Client: The target is an acyl carrier protein from the PVC group: MATSEEVFEKVQETLVDALGVDDDEVTREATLIGDLGAESIDFLDIIFRLEKNFDIKIPRGELFPENLAAADSGFVEDGVVTDKGIAELRARMPHADVDSFADDPKVENIQELFTVDMICKFLESKVNG
The starting minibinder is: SDRFDRLFEITKGMTREERHAKFRQVVEEAEANGETDSPVYRLLKYLFDNPNGYLYLHSVFMQ

Computed backbone of the complex, before any changes:
Amino acid sequence: MATSEEVFEKVQETLVDALGVDDDEVTREATLIGDLGAESIDFLDIIFRLEKNFDIKIPRGELFPENLAAADSGFVEDGVVTDKGIAELRARMPHADVDSFADDPKVENIQELFTVDMICKFLESKVNG
Amino acid sequence: SDRFDRLFEITKGMTREERHAKFRQVVEEAEANGETDSPVYRLLKYLFDNPNGYLYLHSVFMQ
């Protein structure tokens, strides 16, 4: 059983190595993109390092969902995530704060779902299961 | 072995900038050789073309 603090410390180390940020920039509230400067390619590197550091497998799409809004899905209209899209986000991202996102569901705000805290909660669930 | 696993393994000890340069080189070599149908190429190309994107939403919009 890994404690919440043990998980956070390993995630912090992972993000320092993957993103080249300082330890003190990695807070639970920090967003990967807006606060820590992650680019899309860094997400693959983060997954790889998490798998190694926690000795687990993270199937593609489990931590960072793929194909949430398929063409013709009705998930996104006019730059806004629809109620159908929000339901899908809740189902696929149980560790993210989708409720706060749903208050102003602009697609540009979706990056706010990808926080250090979301990663920690995913890993706690995965390793303590 | 998975080509993604090998790529990340050989770049693990590099700086972020060095890793990004190596990944970009893989994309450029695939294009020069006309080898643009591979899963590794398609994913890396998408990620470089969409550096500010959310992986899951942007991969859908590529269709």
């Amino acid at each position: 059983m890994a404690t919440s603090e043990e998980v956070f410390e390993k995630v912090q180390e992972t993000l320092v190595d993957a993103l080249g940020v300082d330890d003190d920039e990695v807070t639970r509230e920090a967003t990967l993109i807006g606060d820590l400067g992650a680019e899309s390619i860094d997400f693959l590197d983060i997954i790889f390092r998490l798998e190694k550091n926690f000795d687990i497998k993270i199937p593609r799409g489990e931590l960072f969902p793929e194909n949430l809004a398929a063409a013709d899905s009705g998930f996104v209209e006019d730059g806004v995530v629809t109620d159908k899209g929000i339901a899908e986000l809740r189902a696929r991202m149980p560790h993210a704060d989708v409720d706060s996102f749903a208050d102003d569901p602009k697609v540009e705000n979706i990056q706010e779902l990808f926080t250090v805290d979301m990663i920690c909660k995913f890993l706690e669930s995965k390793v303590n299961g | 072995s998975d080509r993604f696993d090998r790529l990340f393994e050989i770049t693990k000890g590099m700086t972020r900038e060095e890793r990004h340069a190596k990944f970009r080189q893989v994309v450029e070599e695939a294009e020069a050789n006309g080898e643009t149908d591979s899963p590794v190429y398609r994913l890396l190309k998408y990620l470089f073309d969409n550096p500010n994107g959310y992986l899951y939403l942007h991969s859908v919009f590529m269709q």

Consultant: All structures and outcomes here are computed, and none has been checked by experiment.

Client: What happens with binder Glu9 to Asp and Leu44 to Ala together?

Consultant: Predicted affinity falls sharply. In the starting design, our reference, Glu9 rests against target Phe48, while Leu44 only grazes target Ile41. The mutant has no reliable modelled pose. Shortening Leu44 might loosen the binder's own core, but the mutations' effects cannot be separated.

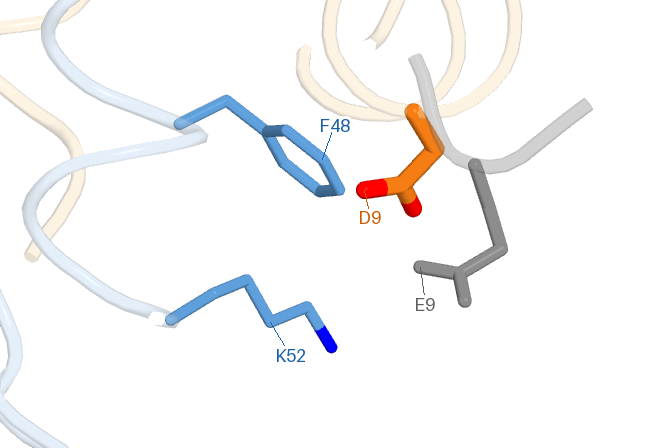
Glu9 to Asp, overlaid on the earlier pose near target Phe48 and Lys52, with the old side chain gray, the new orange and target residues blue. Throughout, dashed lines are the polar contacts of just the one model drawn; the text follows the consensus of the predictions, so the two can differ.

Client: And Asn52 to Gly?

Consultant: It is predicted to be tolerated. Either loop residue just brushes target Ser40, so the amide seems dispensable. The reference stays.

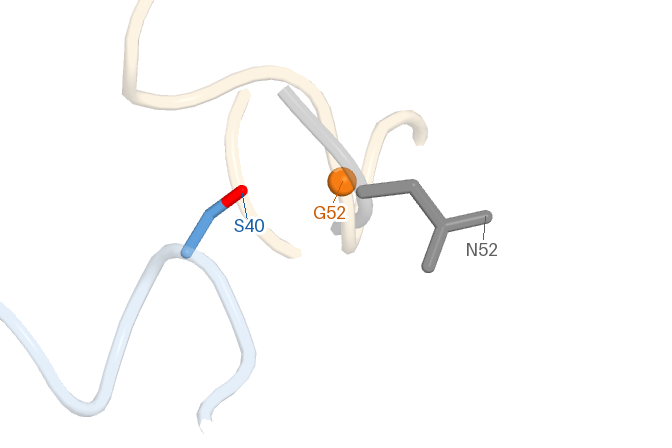
Asn52 to Gly near target Ser40.

Client: What about Lys12 to Arg?

Consultant: Predicted affinity is about unchanged, so Lys stays. Both residues lie against target Phe48 and hydrogen-bond through their backbone to target Arg49. Arg also reaches target Lys52 and hydrogen-bonds to target Asn53, but its charge sits near Arg49, and repulsion may cancel the gain.

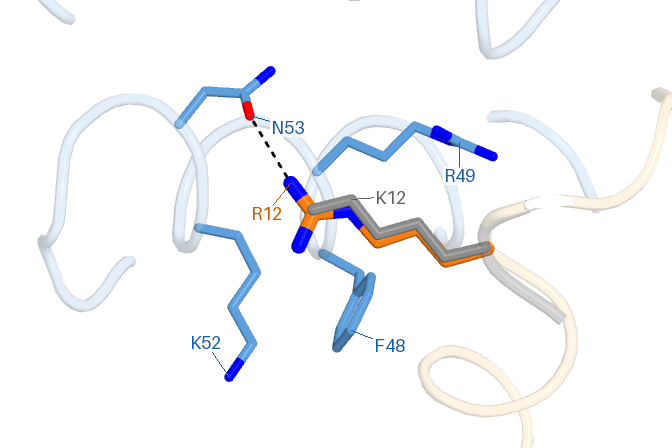
Lys12 to Arg with target Phe48, Arg49, Lys52 and Asn53.

Client: How does Gly53 to Gln fare?

Consultant: It is predicted to be tolerated, without displacing the reference. This loop position hydrogen-bonds to target Ser40 through its backbone, which Gln does equally well, and the new side chain adds no contact.

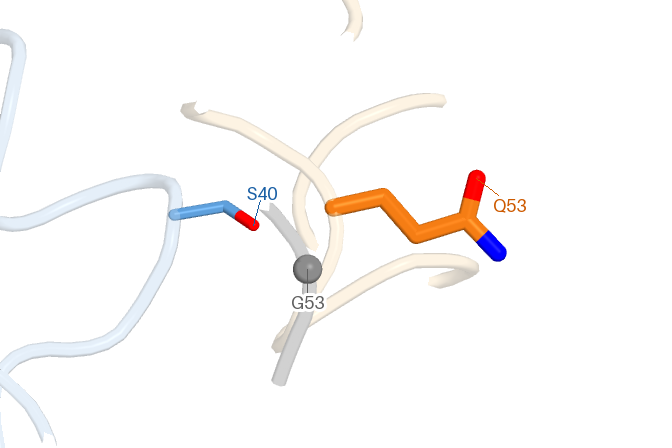
Gly53 to Gln beside target Ser40.

Client: And Arg19 to Lys, in the second helix?

Consultant: Predicted affinity is lower, so Arg stays. Both form a salt bridge with target Asp45, hydrogen-bond to the backbone of target Ala18 and sit near the like-charged target Arg49. Lys even packs against Asp45, so the contacts don't explain the loss. Arg's broad guanidinium group may bridge its partners with better geometry.

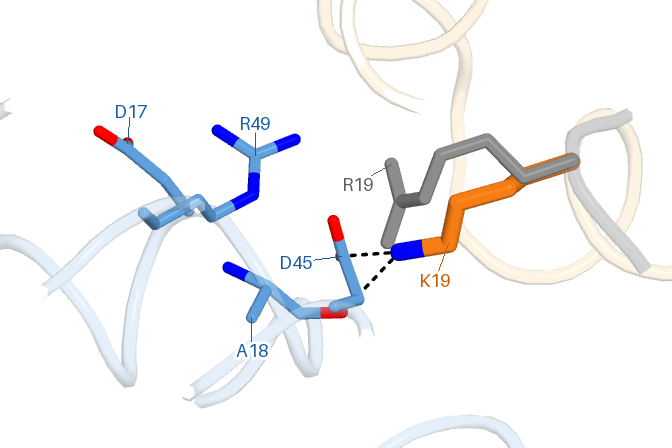
Arg19 to Lys among target Asp17, Ala18, Asp45 and Arg49.

Client: What does Phe23 to Tyr do?

Consultant: Predicted affinity rises, and this mutant becomes the reference. The ring, on the second helix, still meets target Ile41, but now also lies against target Asp45 and hydrogen-bonds to it. A hydroxyl plausibly suits this border between hydrophobic and acidic surface. The pose shifts too: binder Phe8 trades target Leu44 and Asp45 for Lys52, and binder Glu9 leaves target Phe48.

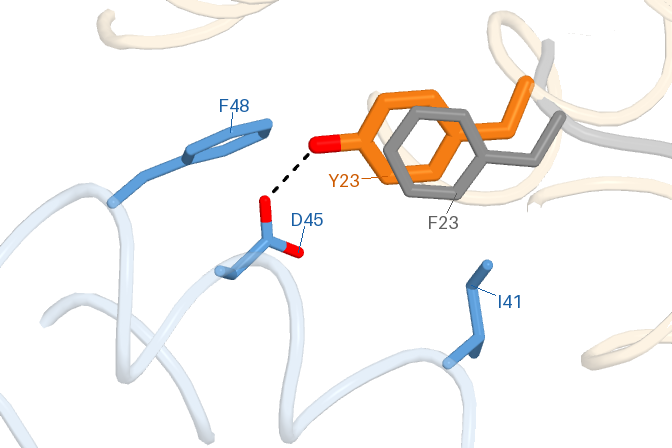
Phe23 to Tyr with target Ile41, Asp45 and Phe48.

Client: And the same swap in the first helix, Phe8 to Tyr?

Consultant: It is predicted to be advantageous and is carried forward. Either ring contacts target Phe48 and Lys52, with no new hydrogen bond to explain the gain. Binder Leu7 now meets target Phe48 and binder Tyr23 meets target Leu44, so snugger packing nearby may be responsible.

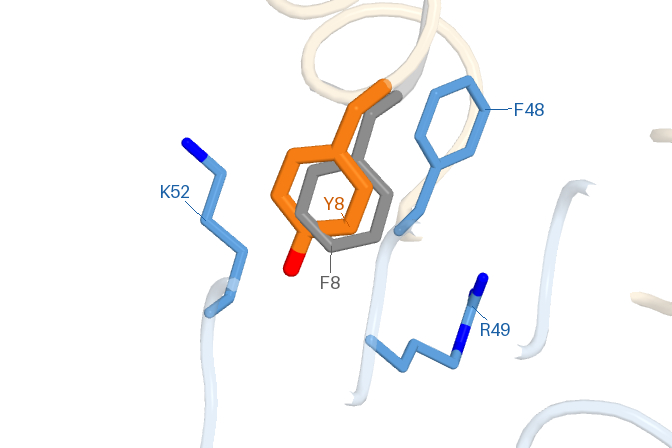
Phe8 to Tyr with target Phe48, Arg49 and Lys52.

Client: What about Glu35 to Asp?

Consultant: Predicted affinity holds steady, as does the reference. Neither acid makes a lasting target contact from this loop, and the charge is conserved.

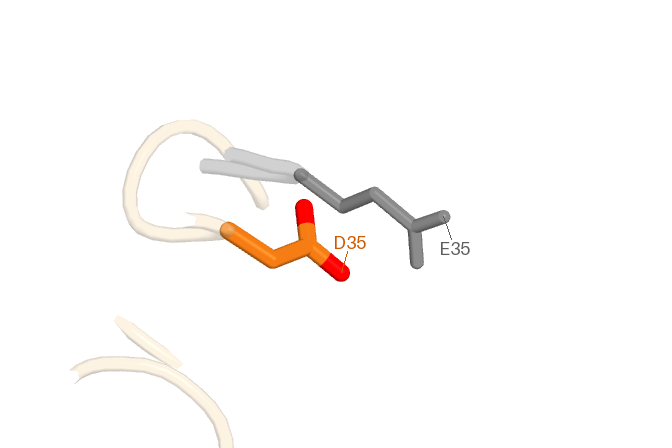
Glu35 to Asp, with no target residue close enough to draw.

Client: And Tyr54 to Leu, in the fourth helix?

Consultant: Predicted affinity barely moves, so Tyr stays. Tyr rests on target Ile33, whereas Leu meets target Phe43, apparently exchanging one hydrophobic contact for another of similar worth.

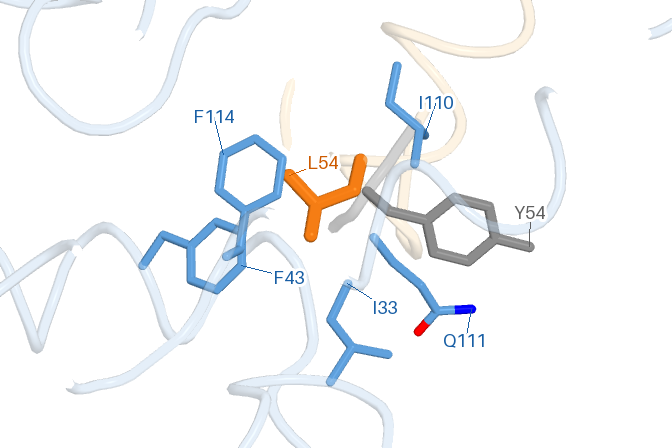
Tyr54 to Leu near target Ile33, Phe43, Ile110, Gln111 and Phe114.

Client: What comes of Phe4 to Asp with Leu47 to Met?

Consultant: The pair is predicted to impair binding and is dropped. Asp4 still touches target Phe48, but replaces an aromatic ring with a negative charge near target Glu51. Met47, in the third helix, keeps Leu's contacts with target Ser40 and Ile41 and adds target Leu44. Binder Lys12 loses its backbone bond to target Arg49. The acid looks poorly suited, though either mutation could be responsible.

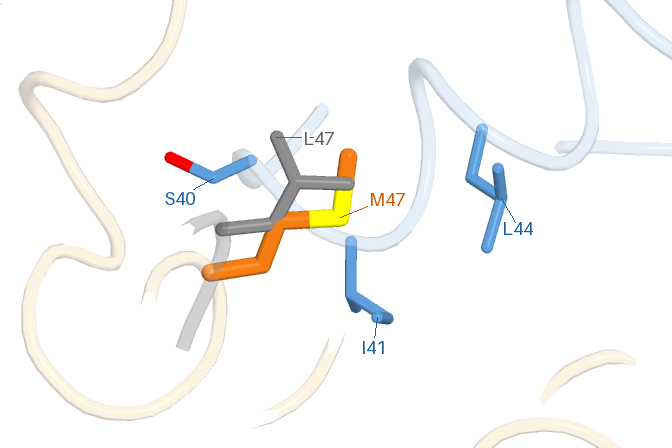
Leu47 to Met with target Ser40, Ile41 and Leu44.

Client: And Tyr54 to Phe with His58 to Met?

Consultant: Predicted affinity increases, making this the new reference. The pose shifts, and position 54 moves from target Ile33 to Val107 and Ile110. His58 had no persistent partner, whereas Met58 nestles against target Phe75, Ile110 and Phe114. Binder Leu57 gains target Phe43, binder Phe61 gains target Phe114, and binder Tyr46 gains target Phe64, although binder Pro51 loses a backbone bond to target Ser40. A less polar fourth helix probably suits this hydrophobic surface, but neither mutation can be credited alone.

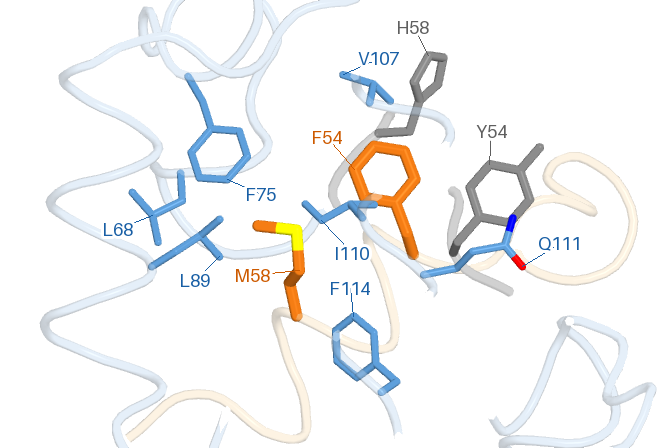
Tyr54 to Phe and His58 to Met among target Leu68, Phe75, Leu89, Val107, Ile110, Gln111 and Phe114.

Client: What about Leu47 to Met with Met62 to Arg?

Consultant: This combination is predicted to be damaging, so the reference stands. Met62, near the binder's end, lies against target Leu89, Arg92 and Met93, while Arg finds no stable partner, perhaps because its charge fits badly there. Met47 keeps target Ser40 and Ile41 but lacks Leu's backbone bond to Ser40. The pose shifts, and binder Asp5 loses its salt bridge to target Lys52, while binder Tyr46 and Tyr56 lose aromatic contacts. Either mutation may contribute.

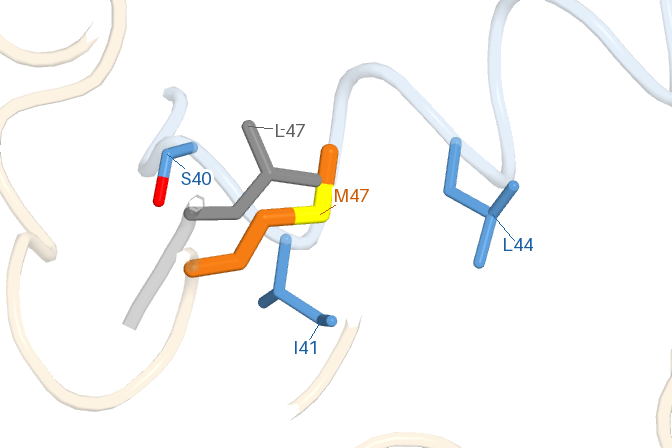
Leu47 to Met near target Ser40, Ile41 and Leu44.

Client: And Leu43 to Ala with Leu47 to Met?

Consultant: Predicted affinity decreases, and neither is kept. Leu43 rests against target Arg60, whereas the smaller Ala touches target Leu63. Met47 adds target Leu44 but again lacks the backbone bond to target Ser40, and binder Met62 leaves target Leu89. Every mutant containing Met47 has lower predicted affinity, which makes it suspect, but it never appears alone.

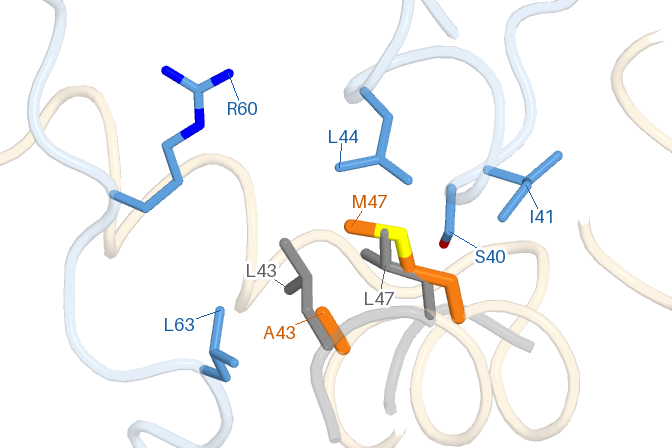
Leu43 to Ala and Leu47 to Met with target Ser40, Ile41, Leu44, Arg60 and Leu63.

Client: How does Arg42 to Lys fare?

Consultant: It is predicted to be tolerated, and Arg stays. From the third helix, Arg only skims target Leu63, and Lys makes no consistent contact. Binder Ser59 gains contacts with target Glu62 and Leu63, while binder Met58 loses target Phe75 and binder Met62 loses target Leu89, possibly an even trade.

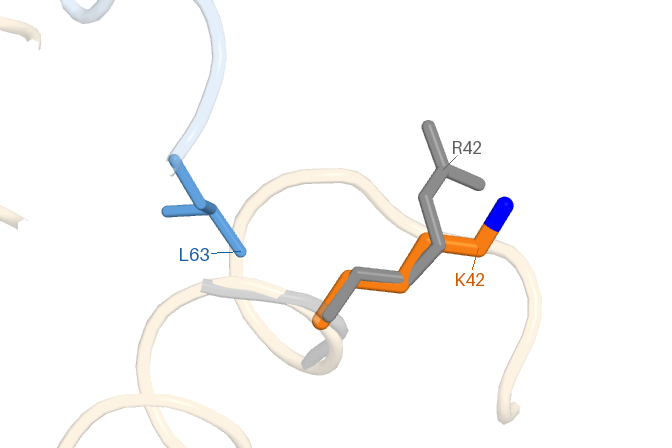
Arg42 to Lys near target Leu63.

Client: And Gly53 to Ala?

Consultant: Predicted affinity is essentially the same, leaving the reference in place. Both residues only graze target Ser40 in this pose. A backbone bond to Ser40 passes from binder Leu47 to Pro51, amid other small rearrangements. As with Gln, the loop seems to have room for a side chain but no use for it.

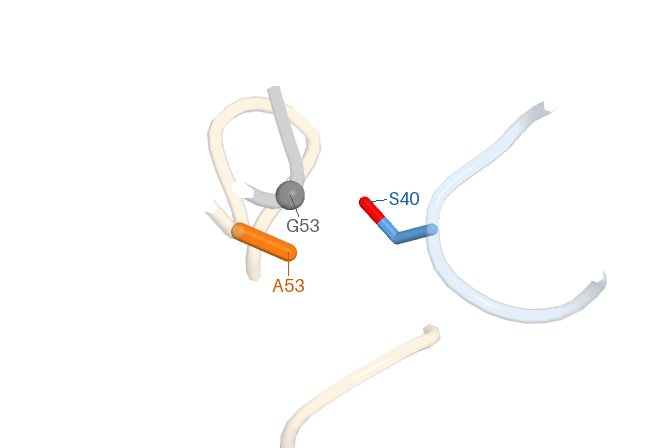
Gly53 to Ala beside target Ser40.

Client: What does Leu7 to Arg do?

Consultant: Predicted affinity falls, so Leu stays. Leu7, in the first helix, covers target Phe48, whereas Arg makes no lasting contact, and binder Lys12 loses its backbone bond to target Arg49. New backbone bonds from binder Pro51 and Ser59 apparently cannot make up for this. The patch seems to prefer a hydrophobic partner.

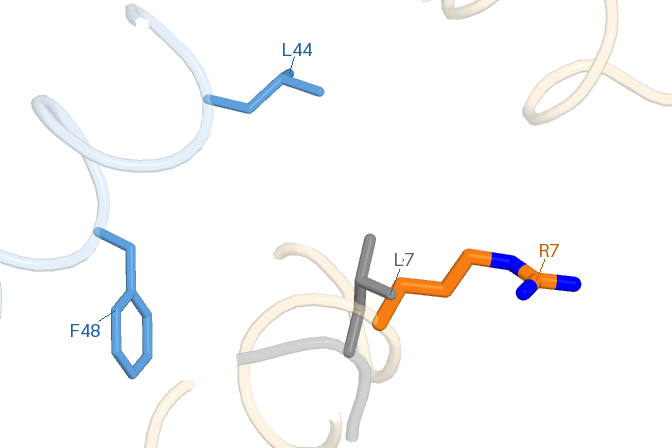
Leu7 to Arg with target Leu44 and Phe48.

Client: And Arg42 to Val?

Consultant: Predicted affinity shows no real change, and Arg remains. Val skims target Leu63 just as Arg does. Binder Asp5, Met58 and Met62 lose their respective contacts with target Lys52, Phe75 and Leu89 at no evident cost. With Lys also tolerated, neither length nor charge seems important here.

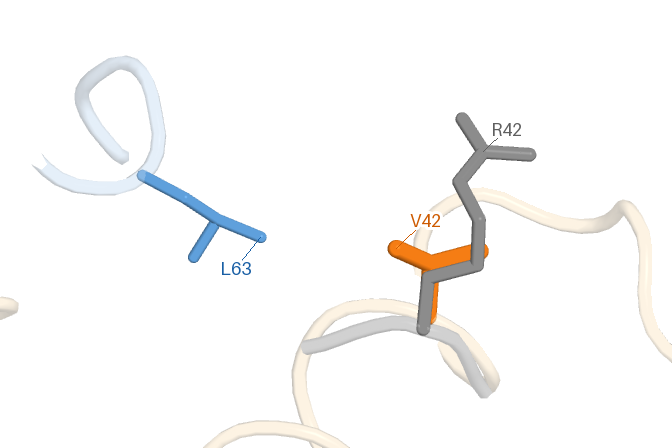
Arg42 to Val near target Leu63.

Client: Which design is best overall?

Consultant: The one carrying Phe8 to Tyr, Phe23 to Tyr, Tyr54 to Phe and His58 to Met. Its predicted affinity is far higher than the starting design's, and its interface is modelled with confidence.

Its sequence is: SDRFDRLYEITKGMTREERHAKYRQVVEEAEANGETDSPVYRLLKYLFDNPNGFLYLMSVFMQ

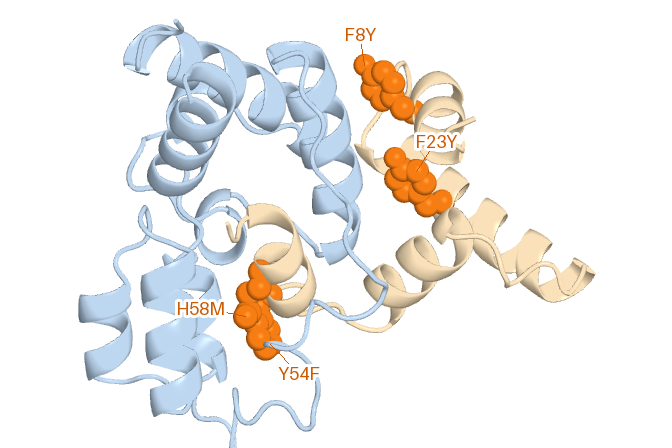
The final complex, with the target pale blue, the binder pale orange and side chains that differ from the start as orange spheres.

Client: What does this target want from a binder?

Consultant: The predictions favor hydrophobic cover on two surfaces, with polar anchors alongside. On one, binder Phe4, Leu7 and Tyr8 surround target Phe48, while binder Tyr23 and Leu47 meet target Ile41. On the other, binder Phe54, Leu57, Met58 and Phe61 cover the region around target Ile110 and Phe114, with binder Met62 against target Met93.

The target's acids call for positive charges and hydrogen-bond donors. Binder Arg19, preferred over Lys, and the hydroxyl of binder Tyr23 engage target Asp45. Binder Arg16 and His20 engage target Asp42, though neither was varied. Binder positions 35, 42, 52 and 53 accept the substitutions tried, with no predicted gain.

The predictions argue against Arg at binder position 7. Less certainly, since these came only in pairs, they disfavor charges at binder positions 4 and 62, Met at 47, and shorter side chains at 9, 43 and 44.